The starting design was a 74-residue minibinder that laid its first and third helices against a HEAT repeat domain-containing protein from a Cytophagales bacterium. Nothing here was made or tested in a lab, so all structures and binding effects are predictions.

Target sequence: MDSFYKVISTRLMMKAELMAHLREHPEYFEEAVQLGLSLTDPFNWRAVWALREAYGKGNVRLLPYLDEIIDTLPKTKDGHQREWLKTVMPYPLNDEQEGKVFDICLTLWEQPGKAPAIRHSAFIFLARVIKKYPELWNELEPITDDEYLESLTPGVRHSVEKLLAKLKE

Starting binder: MTEAERRALQKRFRRELFPIAALVHRAGPEDTPEVLASMERLYRRLRALPPSNSVAQHFRGMLDAVYERFRRQL

A model of the two together, with the target as the first chain:
Amino acid sequence: MDSFYKVISTRLMMKAELMAHLREHPEYFEEAVQLGLSLTDPFNWRAVWALREAYGKGNVRLLPYLDEIIDTLPKTKDGHQREWLKTVMPYPLNDEQEGKVFDICLTLWEQPGKAPAIRHSAFIFLARVIKKYPELWNELEPITDDEYLESLTPGVRHSVEKLLAKLKE
Amino acid sequence: MTEAERRALQKRFRRELFPIAALVHRAGPEDTPEVLASMERLYRRLRALPPSNSVAQHFRGMLDAVYERFRRQL
Repeated sequence: MDSFYKVISTRLMMKAELMAHLREHPEYFEEAVQLGLSLTDPFNWRAVWALREAYGKGNVRLLPYLDEIIDTLPKTKDGHQREWLKTVMPYPLNDEQEGKVFDICLTLWEQPGKAPAIRHSAFIFLARVIKKYPELWNELEPITDDEYLESLTPGVRHSVEKLLAKLKE
Repeated sequence: MTEAERRALQKRFRRELFPIAALVHRAGPEDTPEVLASMERLYRRLRALPPSNSVAQHFRGMLDAVYERFRRQL
């Protein structure tokens, strides 16, 4: 009998084989959530990645954990942070949850030293929320000058510039 | 005001503004008393700060814009 931890940590399977195995073990979902919520375990990011890839984007079983995930998100770093942000973004967040994630994304975006992939995901979320609540553009506008764009990779910068053009329409 | 104090104040007012913007997004005419009461609570807190406070000025401008969007929906 294997646990989710053993499966995710030993790297004995290729991606397709791993995803098929996890899908045959729906009972691992809870273990994956708890591992993903760990701030210190070296496989926390991989647990989150596996949750999304094996069990599906927007899986309803994650709904009871959204508040805990959102409260954990500001404490996360690097790939762990990116994976959780990508995982929660597709969910229909309530107003309180959406406001918390908006604030988190502003904080991530305004740091030019953060990884471009993280800043990109944050910007996509910010743009989505501002389309609903246009007044919030005033929170983002002051942090879209060249100093905030110059640290982005060319692909991310292009994507951000397209989103900026749409927000200004 | 220190930069840390500025960021904390911005976070507090953002947390207060967001629910008002969301309420206006879904509001109909029957929700007018709730919308106006919510806005007045935040206006009062913004007025409690010095007129020169840049955070208060920033959030006052956003709240004014939310009010104008609400008016146009009526």

On the binder's first helix, Phe18 nestled among the target's Glu98, Gly99, Phe102, Val129, Tyr133 and Leu136, while Lys11, Arg14 and Arg26 formed salt bridges with nearby acidic residues. The third helix ran along the target's Pro134, Glu135, Asn138 and Glu139. Each trial altered the best binder so far, called the parent.

## Trial 1: F59E

Put simply, F59E made the binder stick less tightly in the prediction. Phe59, on the third helix, had rested against the target's Glu139. Glutamate put a second negative charge there, and the likely repulsion came with weakened contact between the first helix and the target's Lys132 and Tyr133. The parent stayed.

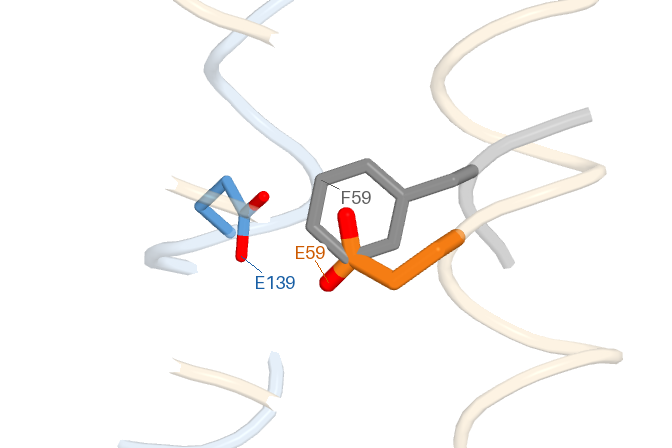
F59E beside the target's Glu139, with the old side chain in gray, the new one in orange and target residues in blue. Each close-up shows one of several predicted models, with close polar atoms joined by dashes; a bond that most other predictions lack is treated as absent in the text.

## Trial 2: F18W+M62Q+R69E

With F18W+M62Q+R69E present, the predicted hold loosened sharply, and no reliable binding position emerged. Tryptophan may have crowded Phe18's pocket, glutamine replaced Met62's greasy contact with the target's Asn138 and Glu139, and Glu69 reversed a charge that had paired with the target's Glu135. Any could have contributed, and none was kept.

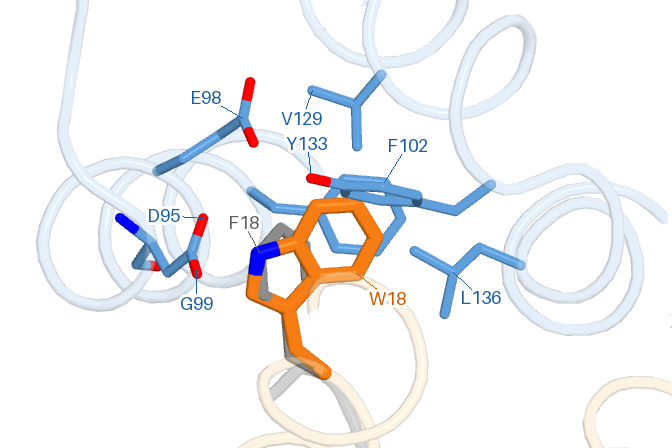
F18W, overlaid on the earlier design's pose, among the target's Phe102, Val129, Tyr133 and Leu136.

## Trial 3: K11R

K11R left predicted affinity about where it was. Arginine kept the first helix's salt bridge to the target's Asp103, though it lost lysine's close packing there. Either positive side chain seemed to serve, and the parent stayed.

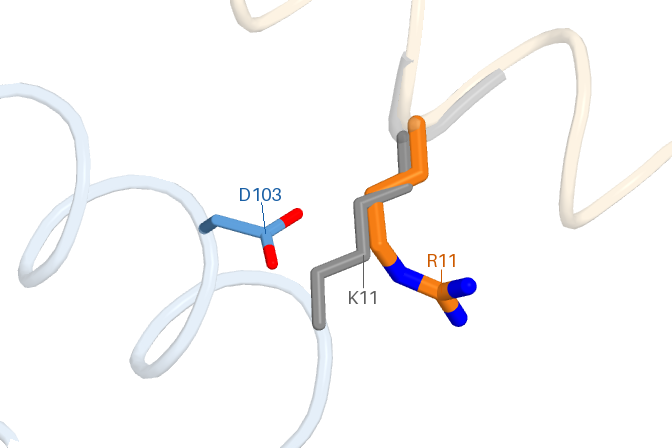
K11R next to the target's Asp103.

## Trial 4: A22F

My read on A22F was a probable large loss in computed affinity. Ala22, on the first helix, had fitted against the target's Asp95 and Tyr133. With phenylalanine, the binder could no longer be placed with confidence, suggesting too little room for a ring. The change was dropped.

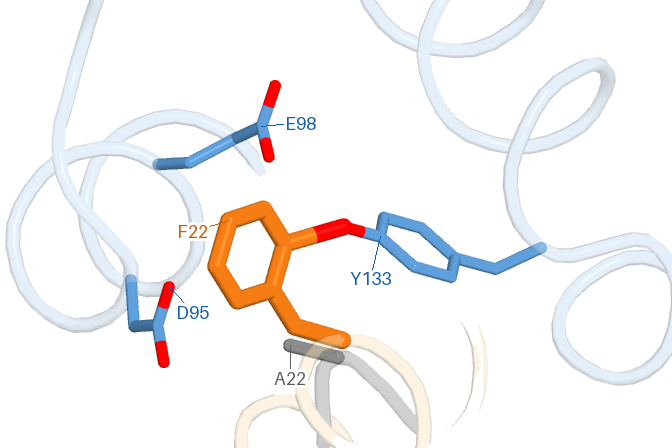
A22F near the target's Asp95, Glu98 and Tyr133.

## Trial 5: R14M+R26L+A65V

In short, R14M+R26L+A65V was predicted to make the binder stick far less tightly. Gone were Arg14's salt bridges to the target's Asp103 and Glu139 and Arg26's to Asp95, while valine added bulk where Ala65 had met the target's Glu135. No dependable complex emerged, and the set was discarded. Trading positive charges for greasy groups on an acidic surface was a plausible cause.

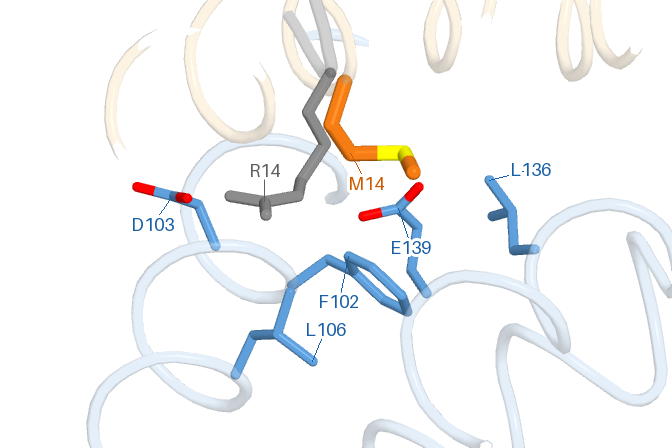
R14M with the target's Phe102, Asp103, Leu106 and Glu139.

## Trial 6: A22R

Once A22R was in place, the modelled grip weakened greatly. A positive charge might seem suited to the target's Asp95, which Ala22 had touched, but the binding position became uncertain. As with phenylalanine, size was the likely problem, and alanine stayed.

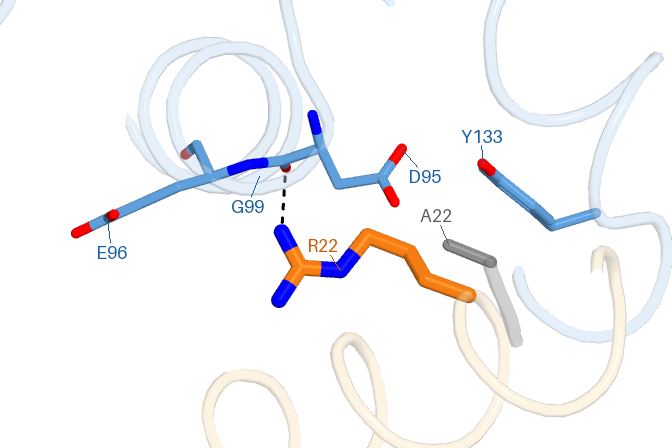
A22R near the target's Asp95, Glu96 and Tyr133.

## Trial 7: A65Q

For A65Q, predicted affinity improved over the parent. Glutamine preserved alanine's contact with the target's Glu135 and reached Asn138 with a hydrogen bond, while the binder's Met62 gained contact with the target's Leu136. A longer, neutral polar group apparently suited this spot on the third helix. This became the parent.

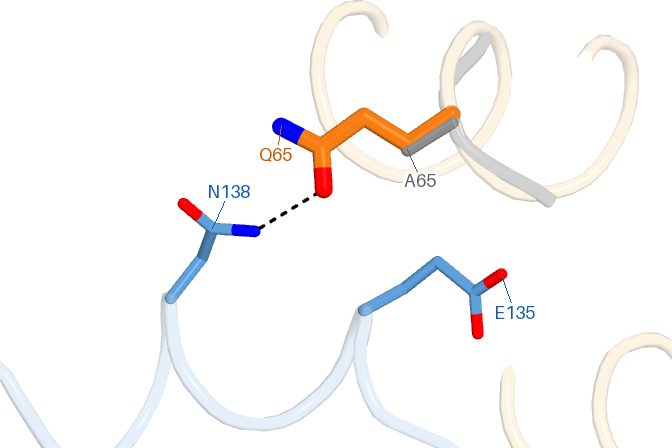
A65Q with the target's Glu135 and Asn138.

## Trial 8: R7K+K11R+A21S

I read R7K+K11R+A21S as a probable gain in modelled affinity. Arg7 had lacked a steady partner, whereas Lys7 formed a salt bridge with the target's Glu110. Ser21 kept alanine's contact with the target's Tyr133 and added a hydrogen bond to Glu135. Arg11 only grazed the target's Asp103, where lysine had formed a salt bridge.

K11R alone had been neutral, so the other changes were likelier sources of the gain, though neither was isolated. All three were carried forward.

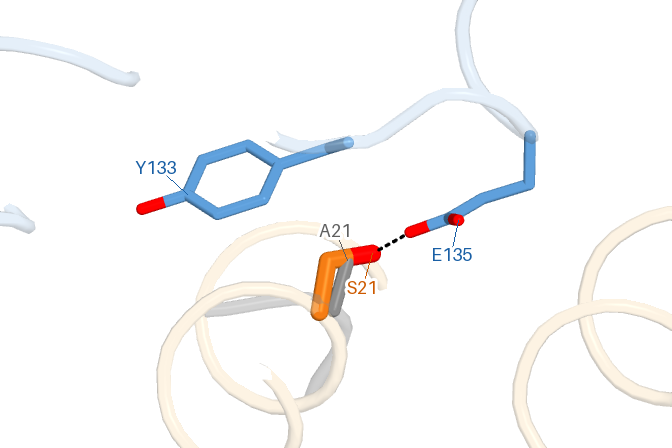
A21S with the target's Tyr133 and Glu135.

## Trial 9: R11Q+A22Y+Q65E

Simply put, R11Q+A22Y+Q65E made the modelled binder stick much less tightly. Gln11, like Arg11, hardly met the target's Asp103. Tyr22 added contact with the target's Tyr133, but the binder's Arg26 lost its salt bridge to Asp95. Glu65 kept glutamine's contacts while bringing negative charge beside the target's Glu135. Crowding and repulsion were both plausible, and the parent stayed.

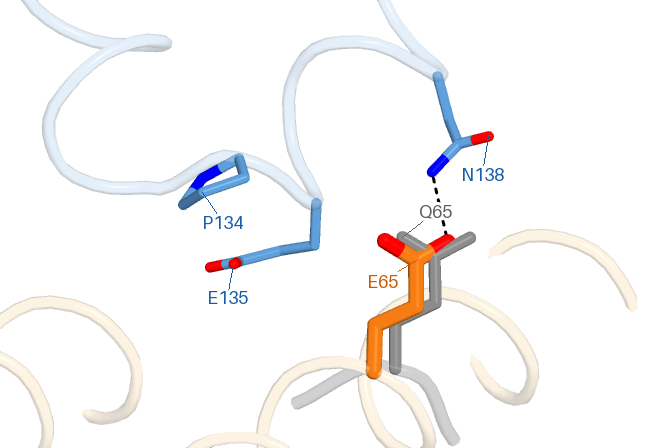
Q65E with the target's Pro134, Glu135 and Asn138.

## Trial 10: R69E

With R69E alone, the predicted hold loosened drastically. Arg69, on the third helix, had leaned on the target's Pro134 and formed a salt bridge with Glu135. Glutamate made no lasting contact, as might be expected of one acid facing another. Arginine was retained.

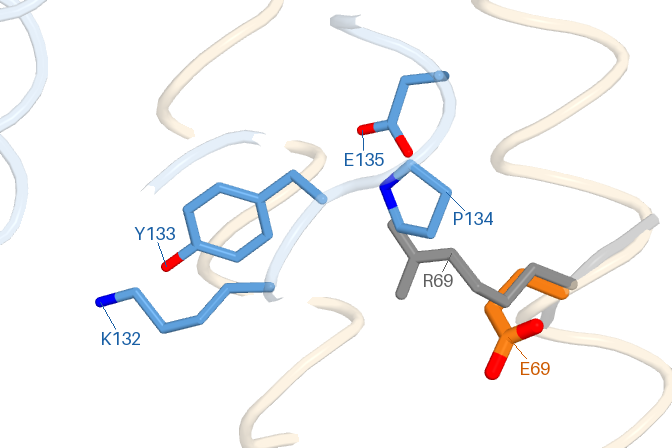
R69E near the target's Pro134 and Glu135.

## Trial 11: H25N+R26W+R69N

Under H25N+R26W+R69N, computed affinity fell far below the parent's. His25 had lain against the target's Lys132 and Tyr133, and the two arginines had paired with the target's Asp95 and Glu135. Neutral replacements could not form those salt bridges, which may explain why no convincing complex appeared. The changes were dropped together.

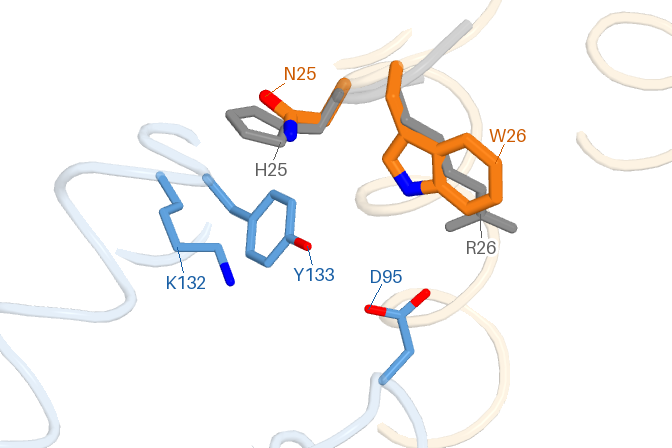
H25N+R26W near the target's Asp95, Lys132 and Tyr133.

## Trial 12: K7R+L17Y+M62Y

My reading of K7R+L17Y+M62Y was a likely steep loss in predicted affinity. Leu17 had only brushed the target's Leu136, whereas Tyr17 packed against it and hydrogen-bonded to Glu135. Tyr62 gave up methionine's contact with the target's Leu136 but hydrogen-bonded to Glu139.

Meanwhile, Arg7 lost the salt bridge to the target's Glu110, and the binder's Ser21, His25 and His58 each lost some packing. The rings may have disturbed the fit despite their new bonds. The parent stayed.

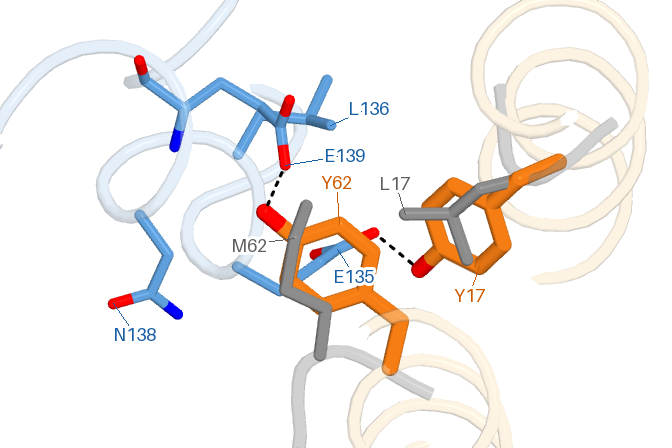
M62Y+L17Y with the target's Glu135, Leu136, Asn138 and Glu139.

## Trial 13: R15Y

R15Y, put simply, was predicted to leave the binder sticking about as before. Arg15, on the first helix, had touched the target's Lys100 and formed a salt bridge with Asp103, while tyrosine kept only the Lys100 contact. The bridge seemed dispensable, perhaps because the binder's Arg14 also engaged Asp103. The change was not adopted.

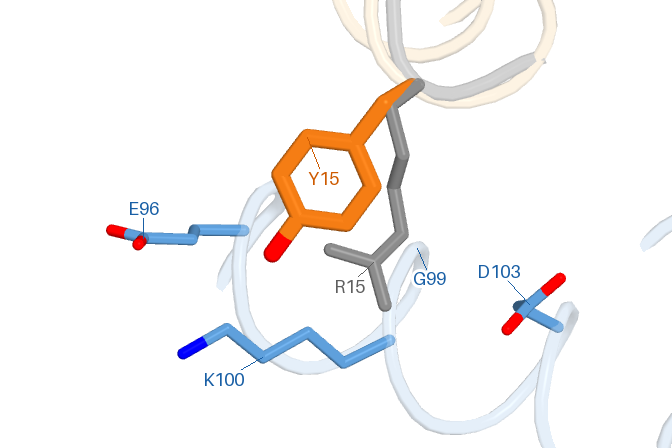
R15Y near the target's Lys100 and Asp103.

## Trial 14: K7G+R14Y+H25N

With K7G+R14Y+H25N in place, the expected hold slackened badly. Gly7 lost the salt bridge to the target's Glu110, and glycine also tends to destabilize helices. Tyr14 hydrogen-bonded to the backbone of the target's Gly99 but gave up arginine's bridges to Asp103 and Glu139. Asn25 traded packing against the target's Lys132 for a backbone hydrogen bond. The lost charge pairs probably mattered, and the set was rejected.

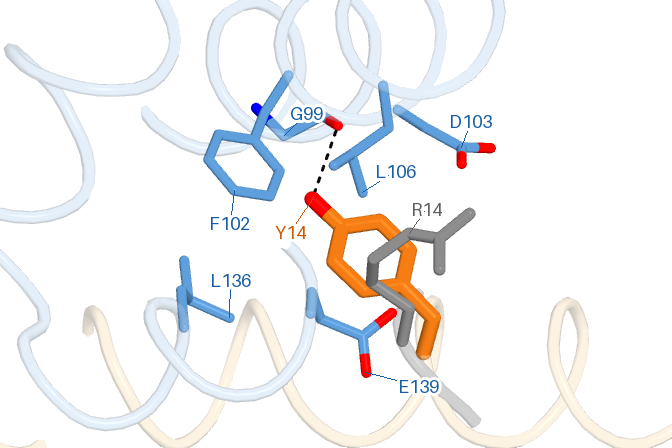
R14Y among the target's Gly99, Phe102, Asp103 and Glu139.

## Trial 15: R11K+R15S+A22P

For R11K+R15S+A22P, predicted affinity dropped well below the parent's. Lys11 regained its salt bridge to the target's Asp103, while Ser15 lost arginine's contacts with Lys100 and Asp103. Pro22 touched the target's Asp95 and Tyr133, but proline lacks the backbone hydrogen a helix relies on. That made it a suspect, without proof, and the parent stayed.

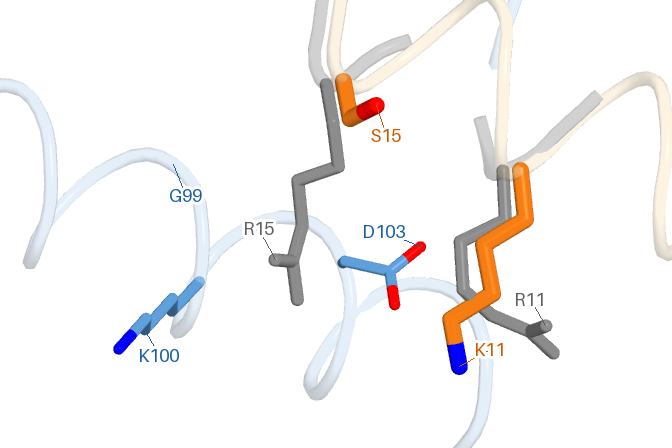
R15S+R11K near the target's Lys100 and Asp103.

## Trial 16: F18Y

I took F18Y as a probable loss in computed affinity. Tyrosine kept all of Phe18's neighbors and added a hydrogen bond to the target's Glu98, so the contacts did not explain the result. Burying a hydroxyl in a largely greasy pocket may have cost more than the bond repaid. Phenylalanine stayed.

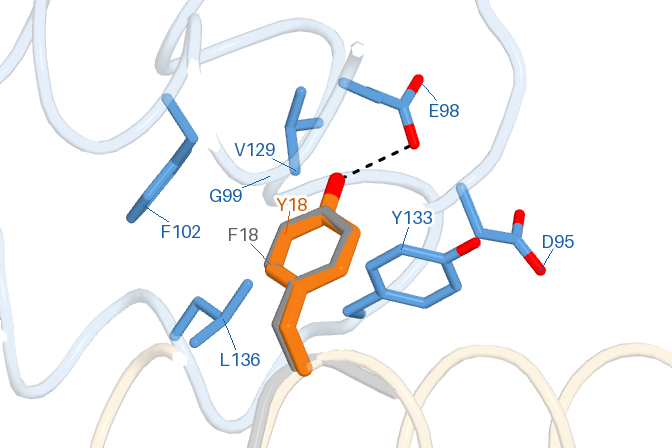
F18Y among the target's Glu98, Phe102, Val129, Tyr133 and Leu136.

## Trial 17: P19R+Y67R+L74Q

Put simply, P19R+Y67R+L74Q made the binder stick more tightly in the prediction. Pro19 had made no steady contact, whereas Arg19 formed a salt bridge with the target's Glu96, and removing proline may have steadied the first helix. Position 67 on the third helix and position 74 at the binder's tail lacked steady target contacts before and after.

Some contacts elsewhere faded, including the hydrogen bond from the binder's Gln10 to the target's Glu139. P19R offered the clearest explanation but was never tried alone. All three changes were kept.

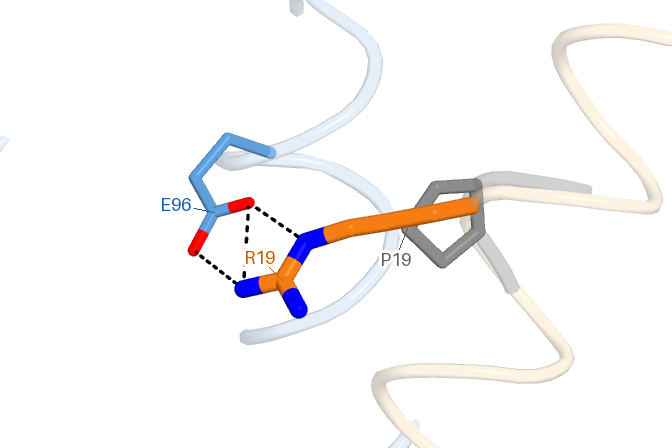
P19R with the target's Glu96.

## What the target wants

The best design overall came from trial 17 and carried R7K+K11R+P19R+A21S+A65Q+Y67R+L74Q. Its interface was modelled with confidence, and its predicted binding was far better than the starting design's.

Final binder: MTEAERKALQRRFRRELFRISALVHRAGPEDTPEVLASMERLYRRLRALPPSNSVAQHFRGMLDQVRERFRRQQ

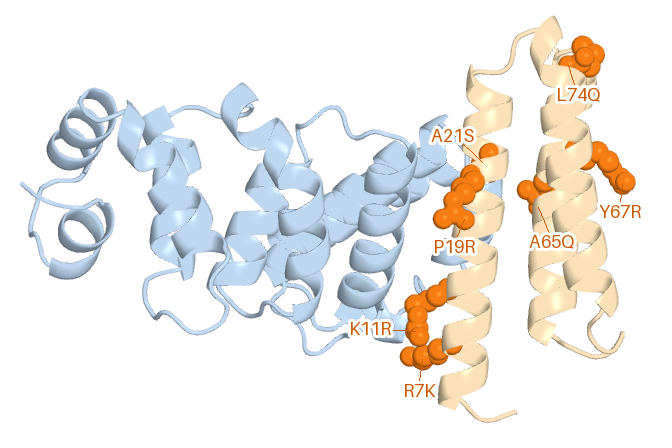
The final complex, with the target in pale blue, the binder in pale orange and side chains that differ from the start as orange spheres.

The predictions favored a greasy anchor surrounded by positive charge. At binder position 18, that meant phenylalanine in the pocket lined by the target's Phe102, Val129, Tyr133 and Leu136. Around it, the binder's Lys7, Arg14, Arg19, Arg26 and Arg69 paired with the target's Glu110, Asp103 and Glu139, Glu96, Asp95 and Glu135, respectively. Of these, only Arg69 was tested alone. Binder positions 11 and 15 were more forgiving.

The models also favored a small alanine at binder position 22 and a neutral hydrogen-bonding glutamine at 65. The binder's Ser21 arrived in a successful group of changes, and His25, Phe59 and Met62 supplied packing that no replacement tried improved upon.

What the predictions discouraged was negative charge at binder positions 59 and 69, bulk at 22, and a hydroxyl on the anchor ring. New hydrogen bonds did not reliably help, especially when existing salt bridges or packing were lost alongside them.